Mutating a nanobody against a clostridial DUF4160 protein

The target is a DUF4160 domain-containing protein from Clostridia. The surface that the nanobody covers combines a helical face with neighboring loops that carry several prolines. All structures here are computed, so every effect on binding is a prediction rather than a measurement.

Target sequence: MPTICEFLGYKVYMFYQDHSPPHIHVIGKGFRAALSIPEGKLLAGTLPRRVQGVAKMWVRQEATALMQNWLRAEAGEVLQQVKPPEGW

Starting nanobody: DVQLVESGGGLVQAGGSLRLSCAASGFTFNIDLMYWGRQAPGKGREWVSGIKSDGSQTYYASSVKGRFTISRDNAKNTLYLQMNNLKPEDTALYYCATIKYLDSNYLSAATYWGQGTQVTVSS

Structure prediction before any mutation:
Amino acid sequence: MPTICEFLGYKVYMFYQDHSPPHIHVIGKGFRAALSIPEGKLLAGTLPRRVQGVAKMWVRQEATALMQNWLRAEAGEVLQQVKPPEGW
Amino acid sequence: DVQLVESGGGLVQAGGSLRLSCAASGFTFNIDLMYWGRQAPGKGREWVSGIKSDGSQTYYASSVKGRFTISRDNAKNTLYLQMNNLKPEDTALYYCATIKYLDSNYLSAATYWGQGTQVTVSS
Repeated sequence: MPTICEFLGYKVYMFYQDHSPPHIHVIGKGFRAALSIPEGKLLAGTLPRRVQGVAKMWVRQEATALMQNWLRAEAGEVLQQVKPPEGW
Repeated sequence: DVQLVESGGGLVQAGGSLRLSCAASGFTFNIDLMYWGRQAPGKGREWVSGIKSDGSQTYYASSVKGRFTISRDNAKNTLYLQMNNLKPEDTALYYCATIKYLDSNYLSAATYWGQGTQVTVSS
């Protein structure tokens, strides 16, 4: 599964799951979590508090690009890179 | 159990405007996001614009930002898309969608789709 973004030593992945809300995976430094789109709500796993805060802000800021990728994932299409959090 | 019915499509000249409506009926609470997507012939689906259930946040694809405005009327369970300065590349079937969470832990969801309304923009 290719990454769609990286920041703070974490990689972001997306893969479509039927009957799941739109979401991303943030994985790095021994942590992994799933966050909802567009809210960036923690659905599963854990992240350090600062990383969780940055990831949530990023999801909300980039929600349009992330939702477009969710549609691509549902259709089995190639995902596009999403710009990382500003100032990180 | 949610029905979505789009209306307001039609034929319009480039530079013109249309207002789309999406009437939601059935069971609509626990909805987090409503959105408009579109699909042109021979192309994949494109996410156009979204709005949070409480109206607190709107989202726009870069291709429509500044030209399209999403809004909602929660009392009528209706989603709107005001489309201004239309271009031929906006020609597509426009559909609304909603994501309804199926449990209080937000671990399961269903997506509901409308049948769509055709927008055709002539040059």

Numbering is sequential along each chain, with no antibody scheme. At the start, the binder's framework residues R45 and W47 meet the helical face, while its variable loops, CDR1 to CDR3, lie mainly against the target loops around P21 and P38. Every mutation is in the binder, and each variant is made from and compared with the best design so far.

Is the L107R variant a stronger binder than the starting design?

Prediction: Yes, stronger, and L107R is kept. In CDR3, leucine rests against target L43, whereas arginine only brushes target H19, S20, P21 and L43. A flexible side chain with a polar tip may suit this loop surface, but such light contacts do not establish why.

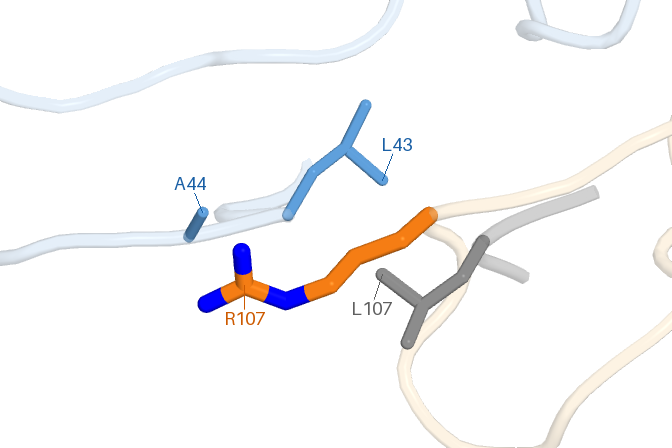
L107R near target L43 and A44, with the old side chain in gray, the new one in orange and target residues in blue. Only one of the repeated predictions is pictured each time, with dashes for its possible hydrogen bonds; only those that persist from model to model count as bonds in the text.

Does A109Y undermine what the best design so far does well?

Prediction: Yes, severely, so alanine stays. A109 in CDR3 sits against target P21 and forms a backbone-to-backbone hydrogen bond with target H19. With tyrosine, no reliable binding arrangement emerges. The ring is probably too bulky where the two backbones come so close.

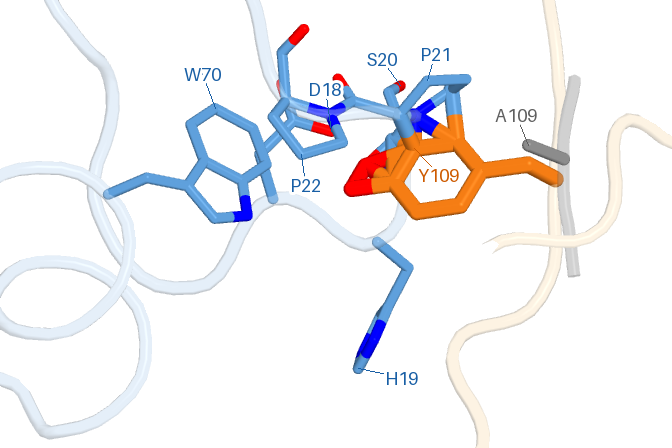
A109Y with target H19, S20, P21, P22 and W70.

Can you tell whether G55S+Y106G damages the interface?

Prediction: Yes, binding likely suffers greatly, and the pair is dropped. G55 in CDR2 has no stable target contact, while Y106 in CDR3 leans on target L43. The variant cannot be placed with confidence. Losing the ring and loosening CDR3 could be responsible, but this variant does not separate the two mutations.

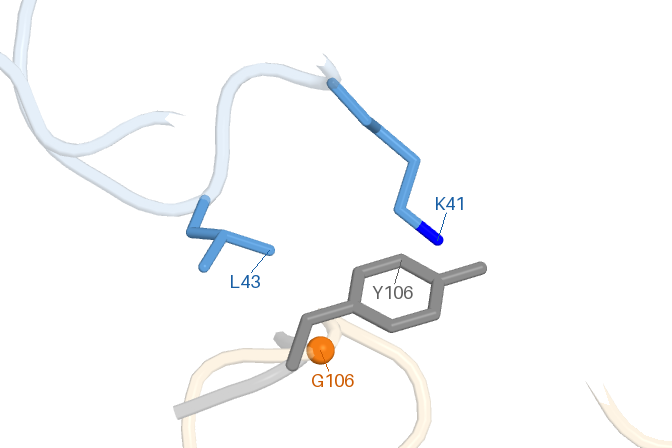
Y106G beside target K41 and L43.

Weaker or stronger: the binder with Y59F+S108R?

Prediction: Neither, and the pair is not kept. In CDR2, phenylalanine covers target P38 and A63 as tyrosine does, suggesting that this contact needs no hydroxyl. In CDR3, S108 grazes target H19, and arginine grazes both H19 and P21. Elsewhere, binder Q57 gains a hydrogen bond to target R60, while binder D32 approaches the like-charged target E39, changes that may offset each other.

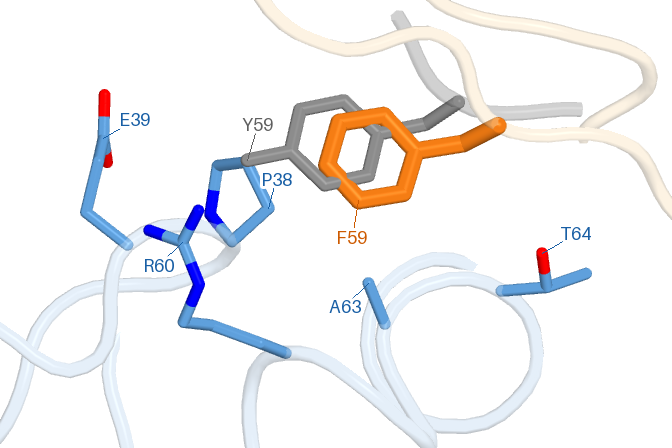
Y59F among target P38, E39, R60, A63 and T64.

Does the S108I variant bind more strongly than the best design so far?

Prediction: No, far more weakly, so serine stays. Serine makes only glancing contact with target H19, yet the isoleucine variant finds no convincing fit. A branched, nonpolar side chain might distort CDR3 beside binder A109, although the contacts alone cannot explain the loss.

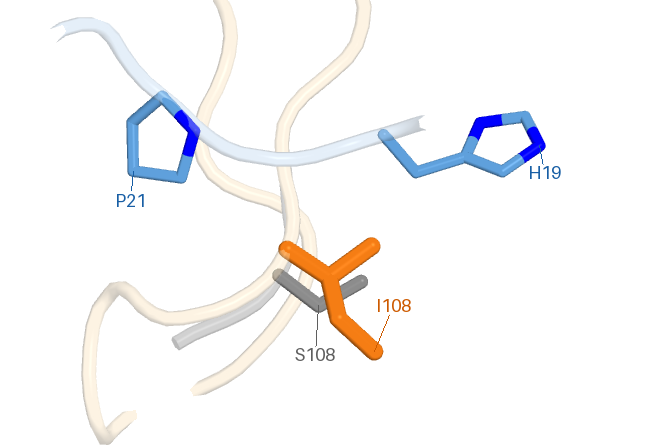
S108I next to target H19 and P21.

Does L33K undercut the existing interface?

Prediction: Yes, badly, and it is discarded. L33 in CDR1 makes a nonpolar contact with target P38, and the lysine variant has no dependable placement. A plausible cause is the cost of burying a charge against proline, even with the acidic target E39 nearby.

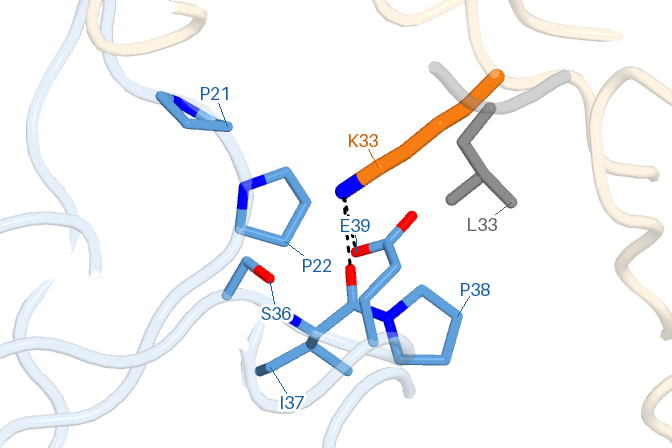
L33K with target P21, P22, P38 and E39.

Would you expect D32G to damage the interface?

Prediction: No, it likely benefits binding, and D32G is carried forward. Neither residue at this CDR1 position contacts the target steadily. Binder L33, however, now reaches target M67, while binder K52 stops packing against target E39. Glycine may let the loop settle differently, and it removes a negative charge that lies near target E39 in some earlier models.

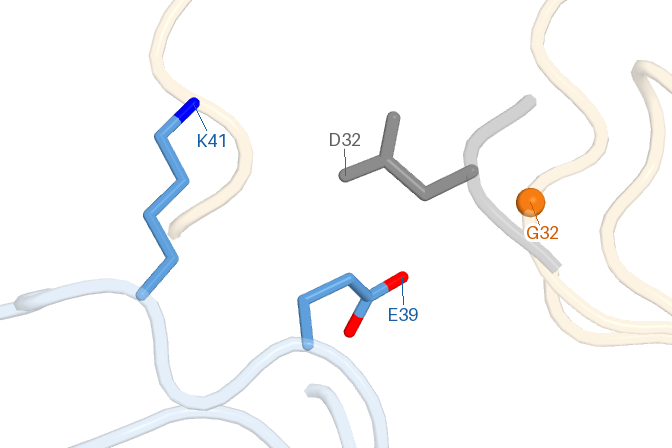
D32G near target E39 and K41.

Weaker or stronger: the binder with Y106F+A109G?

Prediction: Much weaker, so neither mutation is kept. Beforehand, binder Y106 lightly touches target P21, K41 and L43, and binder A109 holds target H19 and P21. Removing a hydroxyl and a methyl group from CDR3 leaves the binding geometry uncertain. Alanine's closer contacts make its loss the likelier cause, but the pair cannot settle that.

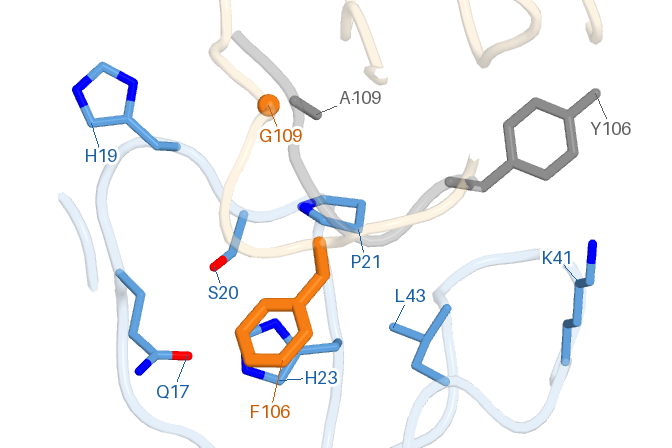
Y106F+A109G laid onto the earlier design's pose, with target H19, P21, K41 and L43.

Is the S53R variant a stronger binder than the best design so far?

Prediction: No, equivalent, and serine remains. Neither side chain at this CDR2 position engages the target consistently, so the added charge presumably has no partner.

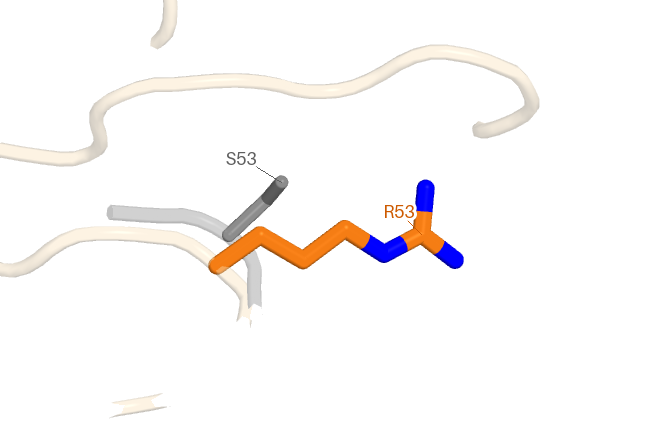
S53R, with no target residue close enough to draw.

Does M34S+G55S undermine the best design so far?

Prediction: No, it improves on it, and both mutations are kept. Positions 34 in CDR1 and 55 in CDR2 lack lasting target contacts before and after. An indirect effect on loop shape is possible, and neither mutation can take the credit alone. Since G55S is tolerated here, Y106G looks the likelier cause of the loss with G55S+Y106G.

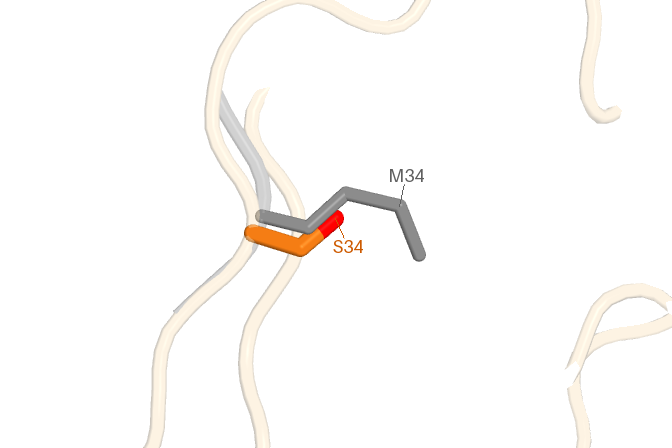
M34S, with no target residue near enough to show.

Can you tell whether S53R damages the interface of this updated design?

Prediction: No, binding likely holds, but with no gain the mutation is again left out. Even with the new serines at binder positions 34 and 55, neither residue at position 53 forms a steady target contact.

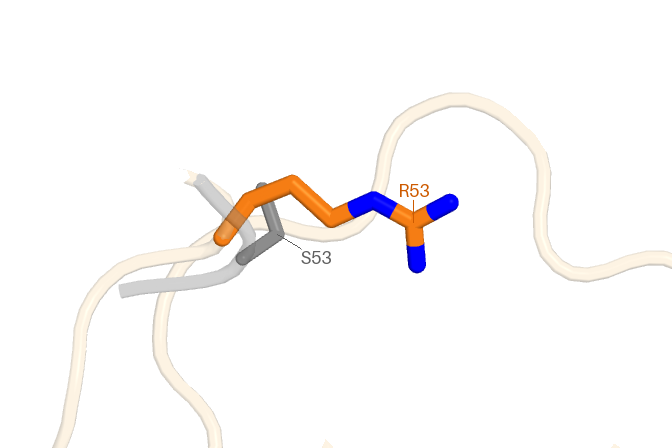
S53R, with no target residue within drawing range.

Weaker or stronger: the binder with A110R?

Prediction: Stronger, and A110R joins the design. Alanine at this CDR3 position makes no regular target contact, while arginine just reaches target H19. Binder Y106 also loses its packing against target K41. Arginine may add a weak polar interaction, but so slight a contact hardly explains the gain.

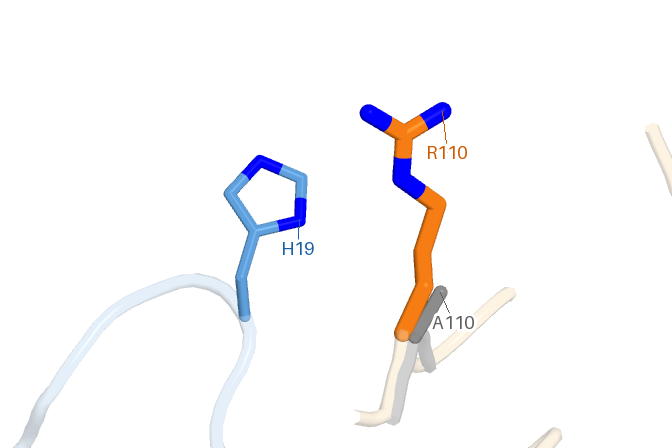
A110R beside target H19.

Is the Y35N variant a tighter binder than the best design so far?

Prediction: No, far weaker, so tyrosine stays. Y35 in CDR1 lies against target M67 and L71 on the helical face. With asparagine, the model yields no trustworthy complex, probably because a short polar side chain cannot cover this hydrophobic patch.

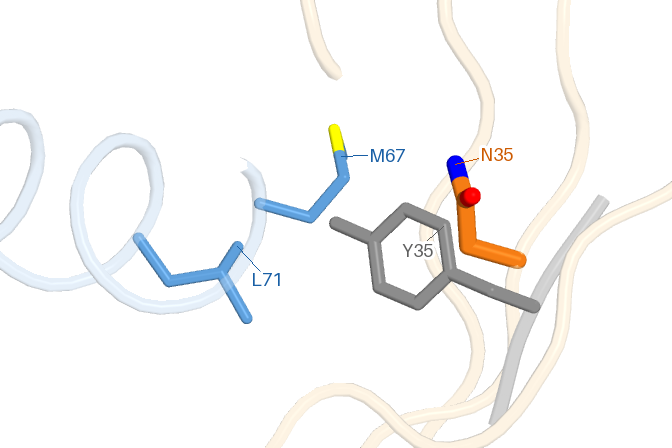
Y35N with target M67 and L71.

Does Y101G undermine what the design already does well?

Prediction: Yes, sharply, and it is rejected. The Y101 ring in CDR3 rests on target P21, whereas glycine keeps no steady contact. Binder K52, I99 and Y106 gain packing on target E39, P21 and H23, respectively, but the hydrogen bonds from binder R107 to target L43 and from binder A109 to target H19 disappear. The ring thus seems to help position the rest of the loop.

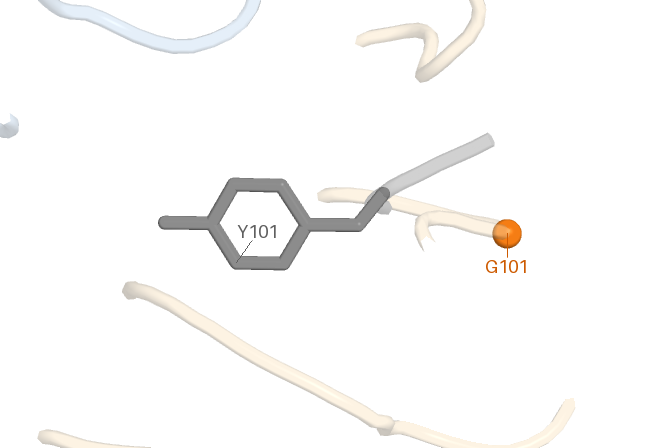
Y101G with the old binder laid onto the new pose and no target residue close enough to draw.

Would you expect L33Y to harm the interface?

Prediction: Yes, binding likely suffers heavily, and leucine is retained. Leucine spans target P38 and M67, while tyrosine contacts only P38. Together with L33K, this suggests a site that prefers a moderately sized, fully nonpolar side chain.

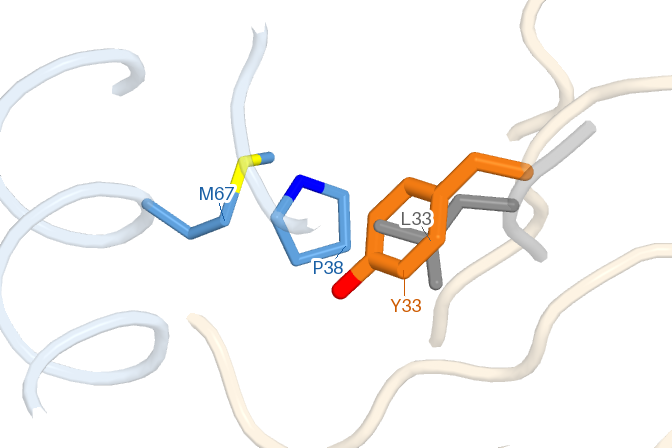
L33Y with target P38 and M67.

Weaker or stronger: the binder with A109G alone?

Prediction: Much weaker, so alanine stays. Glycine loses the backbone hydrogen bond to target H19 and only skims target S20 and P21. A new hydrogen bond from binder T111 to target S20 does not compensate. With tyrosine also disfavored, alanine appears small enough to fit yet large enough to steady the loop against target P21. A109G could therefore account for the Y106F+A109G result by itself.

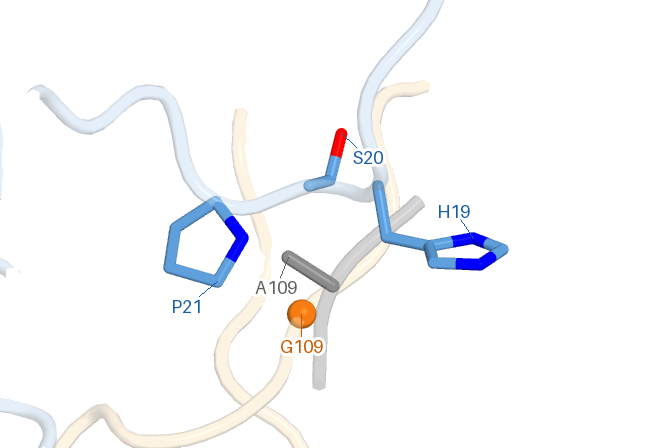
A109G beside target H19, S20 and P21.

Is the R107H variant a stronger binder than the best design so far?

Prediction: No, weaker, and arginine is kept. In this design R107 hydrogen-bonds to the backbone of target L43. Histidine preserves that bond and adds packing against L43, so the contacts do not explain the decline. Arginine's reach or charge may matter, since leucine also packs there and also fares less well.

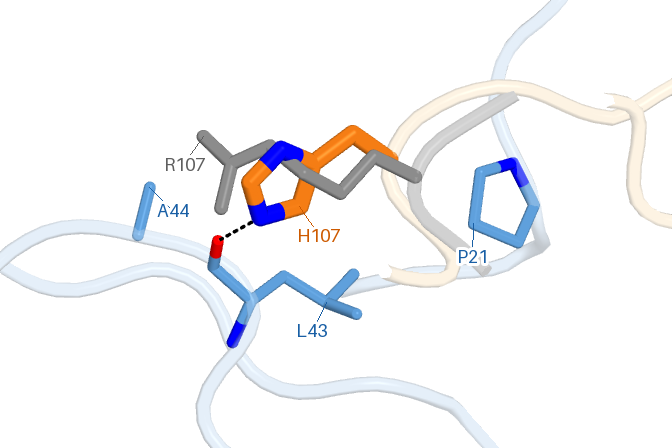
R107H near target P21, L43 and A44.

The best design overall carries D32G+M34S+G55S+L107R+A110R. It is predicted to bind far better than the starting nanobody, with moderate confidence in its modeled interface.

Final sequence: DVQLVESGGGLVQAGGSLRLSCAASGFTFNIGLSYWGRQAPGKGREWVSGIKSDSSQTYYASSVKGRFTISRDNAKNTLYLQMNNLKPEDTALYYCATIKYLDSNYRSARTYWGQGTQVTVSS

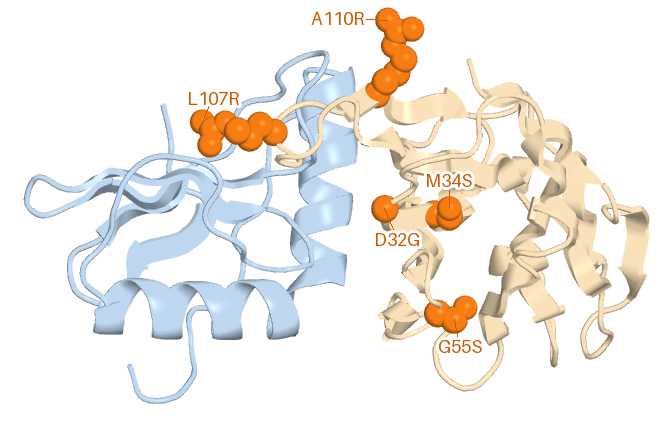
The whole final complex, with the target in pale blue, the binder in pale orange and the side chains that differ from the start as orange spheres.

On the target's helical face, the predictions favor aromatic cover for target M67 and L71, supplied by binder Y35 and W47. Binder L33 links this patch to target P38 and is best left as a medium-sized nonpolar residue, while binder position 59 appears to accept tyrosine or phenylalanine. The framework adds a salt bridge from R45 to target E74, packing of W113 against the same residue and backbone hydrogen bonds to target Q68 and T64, although no variant tests the framework.

Along the target's loops, the predictions favor a CDR3 with tyrosine at 101 and alanine at 109 against target P21, an intact backbone hydrogen bond to target H19, and arginine at 107 and 110. Outside the steady contacts, they favor binder G32 and the paired serines at 34 and 55. They argue against lysine or tyrosine at binder position 33, isoleucine at 108, enlarging or shrinking A109, and removing the rings at 35, 101 and probably 106.